Designing an antibody Fv against prephenate dehydrogenase

Target, prephenate dehydrogenase from Alteromonadaceae (possibly a single domain): MLNILENIRQNLALAYEKAQECDQILDQLQQNGQGKFSAIFTDGFVTQATRFKPYVEEIAQDFYPYTQLSEAQQQQIEPQVLAAIVVKLEKVFSTQAKFQQSVSEAE

Starting Fv, with heavy chain (HC) and light chain (LC) each numbered sequentially: VH: QVQLQQSGPELVRPGVSVKISCKGSGYNFTSYAMHWVKQSHAKSLEWIGVFKLKKNKTNYNQKFKGRATMTVDKSSSTAYMELARLTSEDSAIYYCARLDLFGGGFLRFAYWGQGTSVTVSS VL: DIVLTQSPASLAVSLGQRATISCRASESLLSYGINDLNWFQQKPGQPPKLLISAASYLVSGVPARFIGSGSGTDFSLNIHPVEEDDTAMYFCQQNLKRPWTFGGGTKLEIK

Predicted complex (target, then binder):
């Protein structure tokens, strides 16, 4: 249980770092008049945004209550709750990877 | 405004080479790859290849490898495509084209040159 | 190479009616939730003009009567109502795998 929560924490930190990188590129593209931006994800998130960072913040908000629990309470966390957080992280990472690949191809 | 201006029509004999130019303006020329596309009189479109200006690397469609040579002159913001050992099957319109990114990373050919007609006559 | 098969090769449609153009890919064009398929219009003496990106996203300045749909391997372009200005060649094109390829084209004429 503690290893799963630590893995989520580490991946969330990585997702923030990648979001900052991708969002800087998106800002540059918008400044240069390139393309029109819609919400990055059409489903799976409450957030509707044209940048990655707000989606990572939603995942952080989903995860935060579980970081405040005692060790005993953490062992009572339902697996589907943690799985839902992991699914959101995987969506963010996959889309960040596709975006960075597309940027490299256009250059 | 991004613009791609190509050199004029070419009428050539079989067996020679032709070199087509494409001048890019209205954007940072060295930040974006330049692509080349052939359109035959049957209206089919074929991707020839790409010159990636940031890394000075090329990638050719295997169909054109060994006959097509892409180069650039960064000081004049001009890309070139040379096609060697021409036959009547090379009679076509040749385009330069540039990608953009749209809607979070959709790649698309948003910018095209006006085209250069090459006629190979016997 | 990914083969894009367009049908029909030629289409004659009465003014105000619906034109439907099909594009079938030899393998799925879906990558991380994005269909890497574009639609182009080409009028005589002009370069191709981008109409639709990512199967269904209408390019700014293109009339709303152009509707792209489909996913994976099967895609369509619908034009309704058809206007005289729509007489052109139409091509689909994929950006998933090199070499990037185009459909064979569909000629649309107004009766």

Nothing here is measured: all structures and binding effects are computational predictions.

1. In your opinion, does HC A33Y/LC I34L push predicted affinity up or down? Down, sharply. In the starting design, HC Ala33 of CDR-H1 forms a backbone-to-backbone hydrogen bond with target Ala106, while LC Ile34 has no stable contact. The candidate cannot be placed reliably on the target. A tyrosine may be too bulky where the backbones meet, though neither change is tested alone.

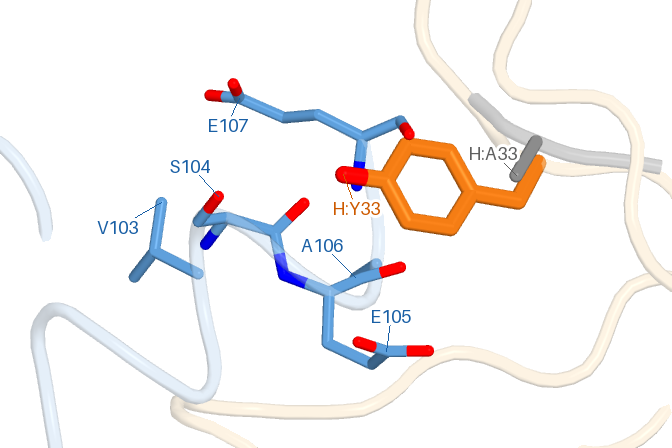
HC A33Y on the earlier design's pose near target Ala106, with the old side chain gray, the new one orange and target residues blue. Each close-up shows one of several predicted models, with close polar atoms joined by dashes; the text goes by what most predictions agree on, which may be fewer bonds.

2. After HC K52L/K54R, does predicted binding go down? Yes, a long way. In CDR-H2, Lys52 hydrogen-bonds to the backbone of target Ser104, and Lys54 forms a salt bridge with target Glu107. No dependable pose emerges for the candidate. Arginine keeps a positive charge, whereas leucine loses both charge and hydrogen-bond donor, making K52L the likelier cause.

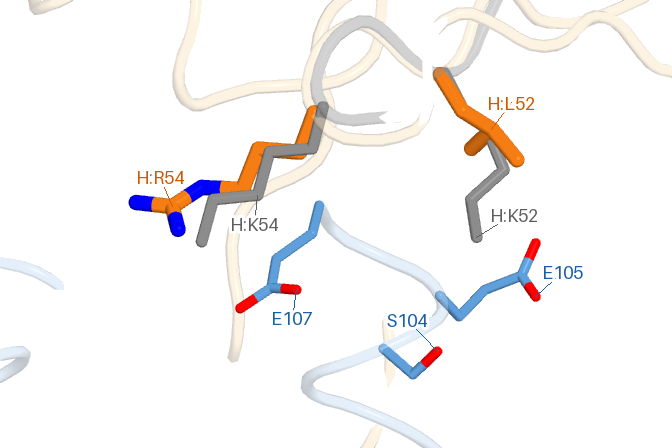
HC K52L/K54R on the earlier design's pose, beside target Ser104, Glu105 and Glu107.

3. If we introduce HC A33L/R98Y, should we expect improvement? No, expect a decline. HC Arg98 in CDR-H3 has no lasting target contact beforehand, and the candidate's placement is uncertain. Enlarging HC Ala33 again accompanies a loss, which suggests little room beside target Ala106, although R98Y may contribute.

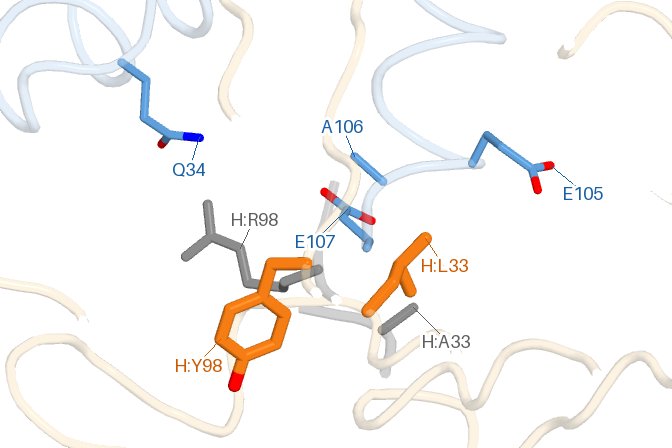
HC A33L/R98Y on the earlier design's pose, near target Gln34 and Ala106.

4. Where does HC K52R/LC D36G belong: predicted stronger, weaker or unchanged? Weaker. Glycine cannot make the salt bridge from LC Asp36 in CDR-L1 to target Lys98, and arginine may not fit where HC Lys52 reaches the backbone of target Ser104. Without a trustworthy pose, either explanation remains possible.

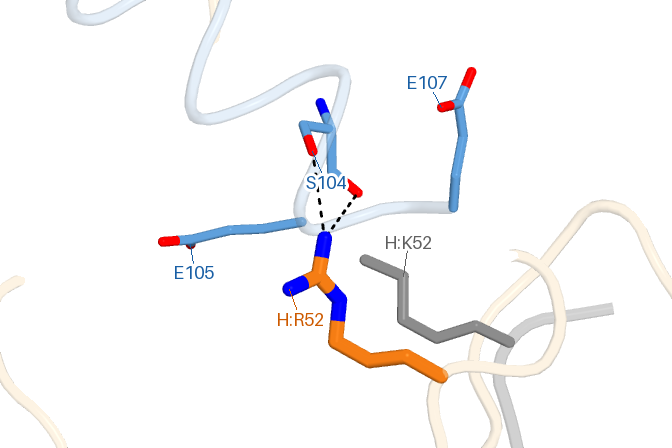
HC K52R beside target Ser104, Glu105 and Glu107.

5. Would you say HC Y32Q/K54R moves predicted affinity up or down? Neither, it seems. HC Gln32, like the tyrosine, only brushes the target. HC Arg54 preserves the packing and salt bridge with target Glu107, so either positive side chain appears acceptable. This points further toward K52L as the problem in candidate 2.

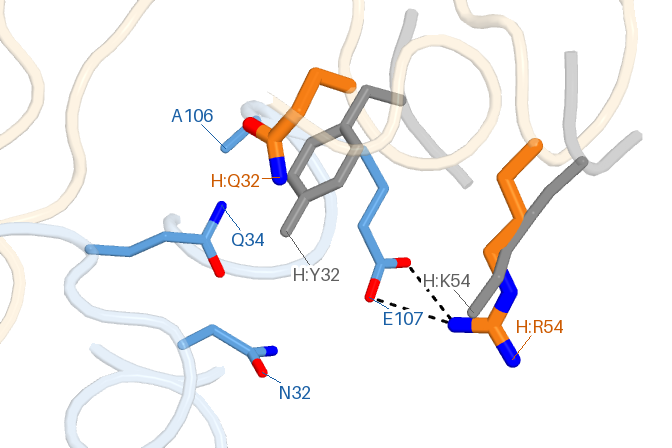
HC Y32Q/K54R near target Gln34, Ala106 and Glu107.

6. Is binding predicted to fall with HC D100E/LC D36Y? Yes, it falls. The longer HC Glu100 rests against target Gln34, which aspartate only grazed, but LC Tyr36 gives up the salt bridge to target Lys98. The bond from HC Lys52 to target Ser104 and the packing of LC Trp100 on target Glu105 also disappear. The lost polar links probably outweigh the gain.

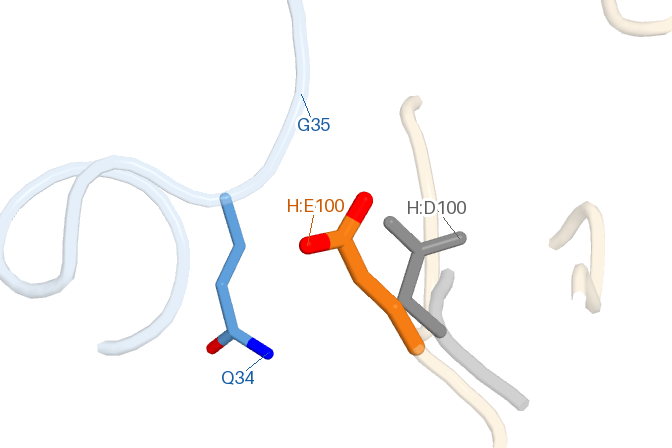
HC D100E beside target Gln34 and Gly35.

7. Should we expect HC Y32H/F102G to improve the binder? No, expect no meaningful change. HC His32 remains at the fringe, near target Ala106 and Glu107. Glycine removes the contact between HC Phe102 and target Gly35, suggesting that the ring contributes little in this pose.

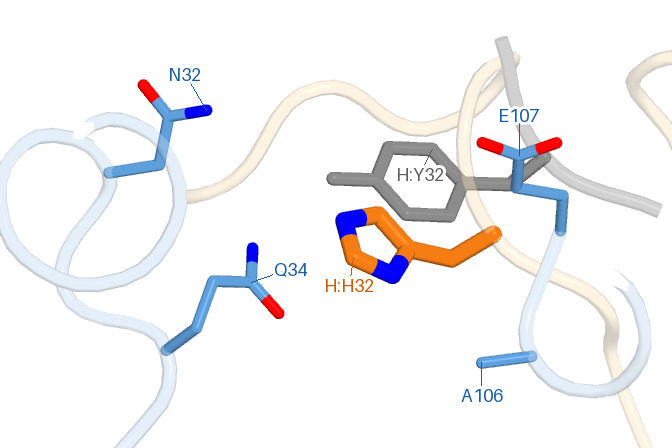
HC Y32H near target Asn32, Gln34, Ala106 and Glu107.

8. Which prediction fits HC G104P/LC D36Y: stronger, weaker or unchanged? Much weaker. HC Gly104 had lain just within reach of target Leu26, Phe37 and Phe99, and the candidate has no convincing pose. Every replacement of LC Asp36 accompanies a decline, so losing its pairing with target Lys98 is a plausible cause. The proline's own effect cannot be separated.

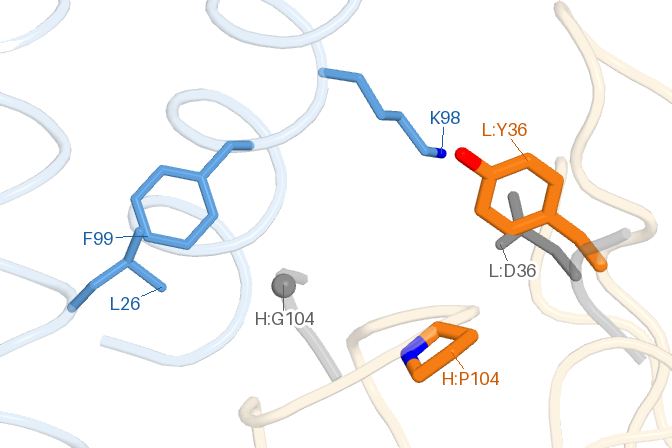
HC G104P/LC D36Y on the earlier design's pose, near target Leu26, Lys98 and Phe99.

9. Does HC G103P/LC S60G send predicted affinity up or down? Up, and this becomes the best design so far. Where glycine hardly met the target, HC Pro103 in CDR-H3 nestles against target Leu26, Phe37 and Ile40. Its nonpolar ring suits this hydrophobic patch and may stiffen the loop. The pose shifts, and HC Arg98 gains a hydrogen bond to target Gln34. LC position 60 makes no steady contact either way, so proline is the likelier contributor, but both changes carry forward.

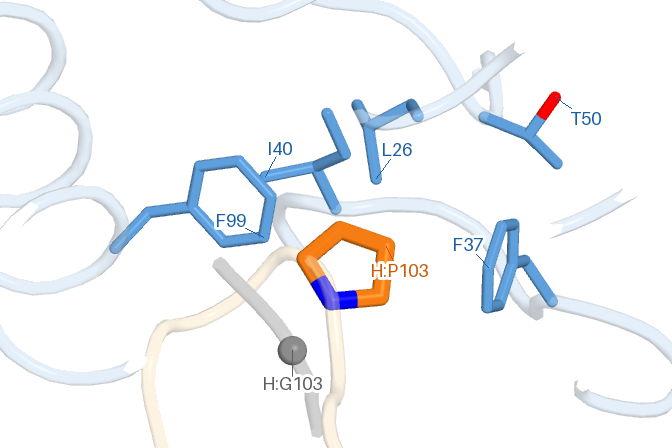
HC G103P with the old binder laid onto the new pose, near target Leu26, Phe37 and Ile40.

10. With HC L101S/G105S, does predicted binding drop? Yes, it drops. HC Leu101 had packed against target Leu29, Ser102, Val103 and Ala106, with a backbone hydrogen bond to target Gln34. Serine hydrogen-bonds to target Ser102 but keeps only the packing there and at Val103. HC Ser105 loses glycine's backbone bond to target Ser102. Reduced nonpolar coverage is a reasonable explanation.

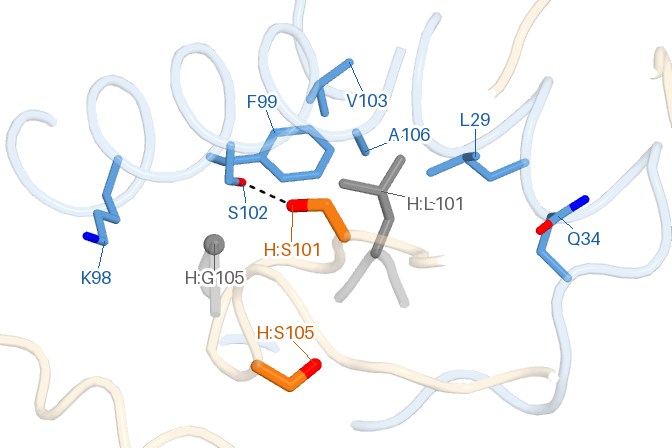
HC L101S/G105S near target Leu29, Ser102, Val103 and Ala106.

11. If we make HC D100Y/L101N, is an improvement expected? No, a decline. HC Tyr100 reaches target Ala106, but HC Asn101 trades leucine's packing for a backbone hydrogen bond to target Ser102. The pose moves, and HC Pro103 leaves target Leu26 and Phe37. Both polar replacements of HC Leu101 accompany losses, suggesting that this site prefers a hydrophobic side chain.

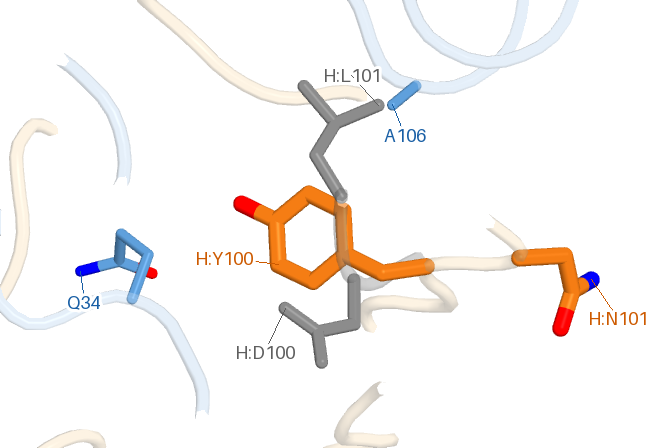
HC D100Y/L101N with the old binder laid onto the new pose, near target Gln34 and Ala106.

12. How would you classify HC S31P/L107T: predicted stronger, weaker or unchanged? Weaker. HC position 31 stays marginal. HC Leu107 in CDR-H3 had covered target Ser102 and Glu105, while the shorter threonine reaches only Ser102. That lost coverage may matter, as may proline's constraint on CDR-H1.

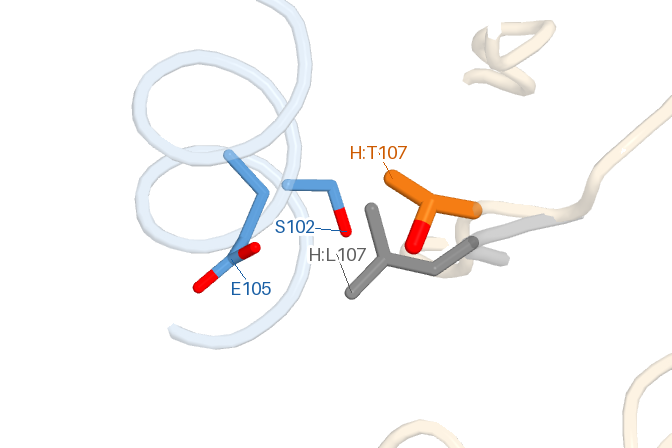
HC L107T beside target Ser102 and Glu105.

13. What is your view of HC Y32H/P103V: predicted affinity up or down? Down. In the best design so far, HC Tyr32 both packs against and hydrogen-bonds to target Gln34; histidine keeps only the bond. HC Val103 holds target Phe37 and gains Lys36, but lets go of Leu26 and Ile40. HC Arg98 also loses its bond to target Gln34. Proline's shape, beyond mere hydrophobicity, may be what suits this loop.

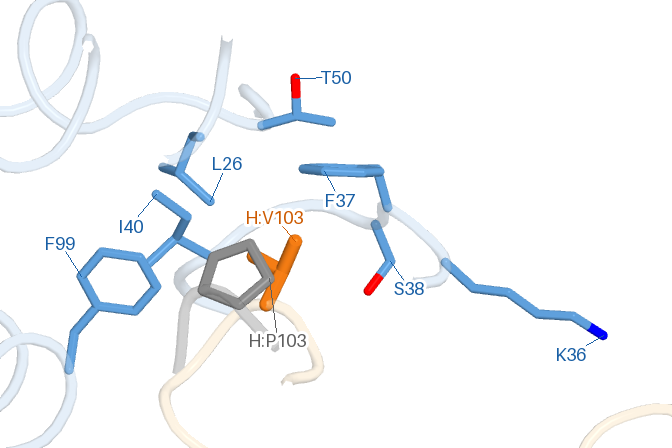
HC P103V near target Leu26, Lys36, Phe37 and Ile40.

14. Does predicted binding weaken after HC L107P/LC Y32F? Yes, it weakens. HC Pro107 keeps leucine's contacts with target Ser102 and Glu105. In CDR-L1, Phe32 meets target Ser94 and Ala97, where tyrosine met Ala97 and Lys98. Leaving that lysine or constraining CDR-H3 here could be costly, but the contacts do not settle it.

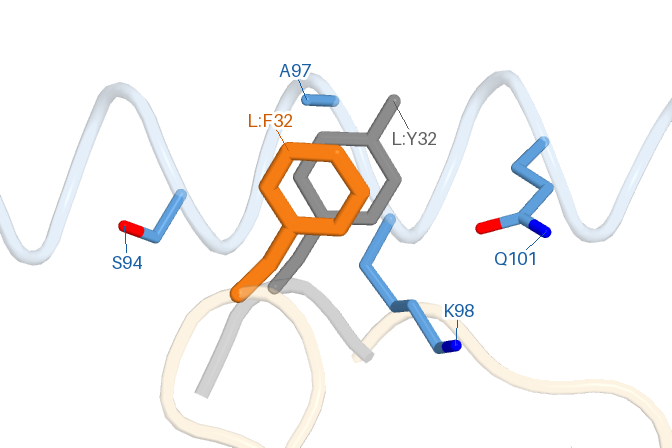
LC Y32F beside target Ser94, Ala97 and Lys98.

15. Would introducing HC G104P/LC Y32L improve predicted binding? Yes, and both changes enter the best design so far. Glycine had only skimmed the target, whereas HC Pro104 settles among target Leu26, Phe37, Ile40, Phe52 and Phe99, taking over Leu26 and Ile40 from HC Pro103. HC Phe102 gains target Leu26, Leu29 and Gln30, and LC Leu32 retains target Ala97 and Lys98. Fuller hydrophobic burial probably outweighs the lost backbone bond from HC Gly105. Unlike in candidate 8, G104P here has HC Pro103 beside it and LC Asp36 intact.

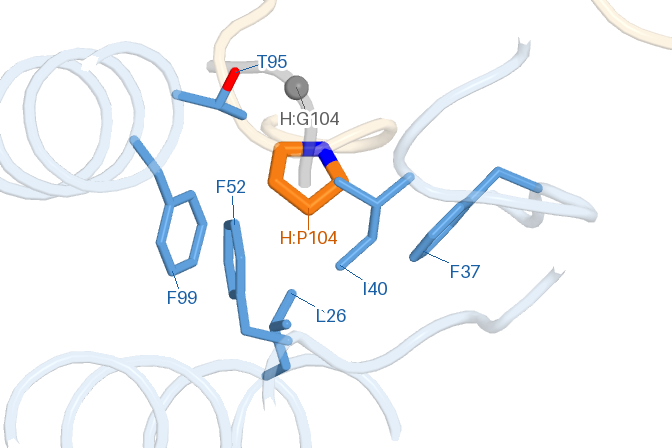
HC G104P among target Leu26, Phe37, Ile40, Phe52 and Phe99.

16. Which bin takes HC D100P/F102Y: predicted stronger, weaker or unchanged? Weaker, by a wide margin. HC Phe102 had spread across target Leu26, Leu29, Gln30, Gln34, Gly35 and Phe37. In a shifted pose, tyrosine lies by target Lys98 and Ser102 instead. HC Pro100 makes no stable contact, and HC Lys52 loses target Ser104. Proline may distort the loop, or the hydroxyl may suit the now well-packed site poorly.

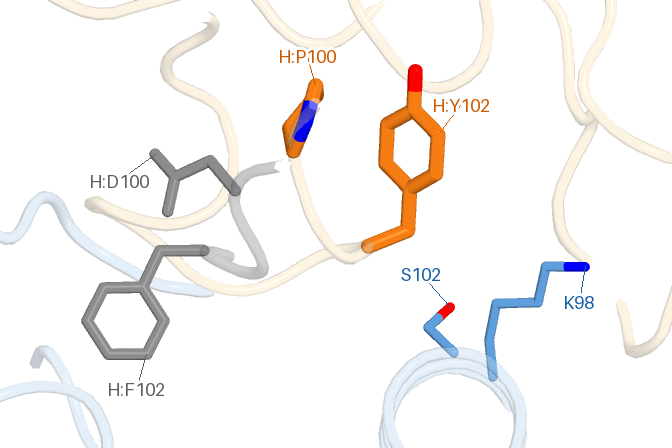
HC D100P/F102Y with the old binder laid onto the new pose, near target Lys98 and Ser102.

17. Do you expect HC Y32H/LC I34V to raise or lower affinity? The prediction is a rise, and both changes are kept. HC His32 touches the target only lightly, as tyrosine did, and LC Val34 rests against target Lys98, as isoleucine did. The contacts do not explain the gain. Y32H also appears in a level candidate and a weaker one, so it cannot be credited alone.

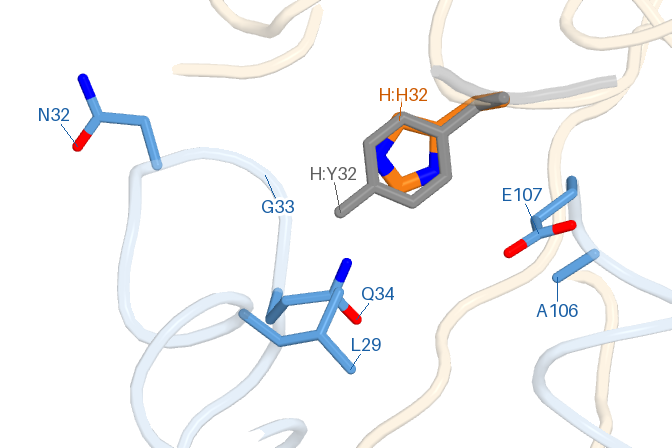
HC Y32H near target Gln34, Ala106 and Glu107.

The best design overall carries HC Y32H/G103P/G104P and LC Y32L/I34V/S60G. It is predicted to bind far better than the start, with a confidently modelled interface.

Final sequence: VH: QVQLQQSGPELVRPGVSVKISCKGSGYNFTSHAMHWVKQSHAKSLEWIGVFKLKKNKTNYNQKFKGRATMTVDKSSSTAYMELARLTSEDSAIYYCARLDLFPPGFLRFAYWGQGTSVTVSS VL: DIVLTQSPASLAVSLGQRATISCRASESLLSLGVNDLNWFQQKPGQPPKLLISAASYLVGGVPARFIGSGSGTDFSLNIHPVEEDDTAMYFCQQNLKRPWTFGGGTKLEIK

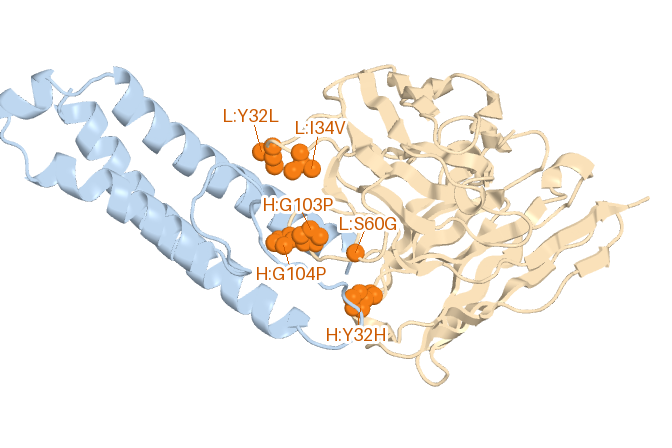
The final complex, with the target pale blue, the binder pale orange and side chains that differ from the start as orange spheres.

The predictions favor a nonpolar CDR-H3 tip against the target's hydrophobic patch. HC Pro104 contacts target Leu26, Phe37, Ile40, Phe52 and Phe99, supported by HC Pro103 and Phe102, while HC Leu101 covers target Leu29 and Val103. Nearby, HC Leu107 lies against target Ser102 and Glu105.

Around this core, they favor complementary charges. Target Lys98 pairs with LC Asp36, flanked by the aliphatic LC Leu32 and Val34. Target Glu105 pairs with LC Arg98, and target Glu107 with lysine or arginine at HC position 54. HC Lys52 and the small HC Ala33 hydrogen-bond to the backbone of target Ser104 and Ala106, respectively.

Although the changes all come in pairs, the predictions argue against bulk at HC position 33, polar side chains at HC position 101, and replacing HC Lys52, HC Leu107 or LC Asp36. Proline is favored at HC positions 103 and 104 together, but accompanies losses at HC positions 31, 100 and 107.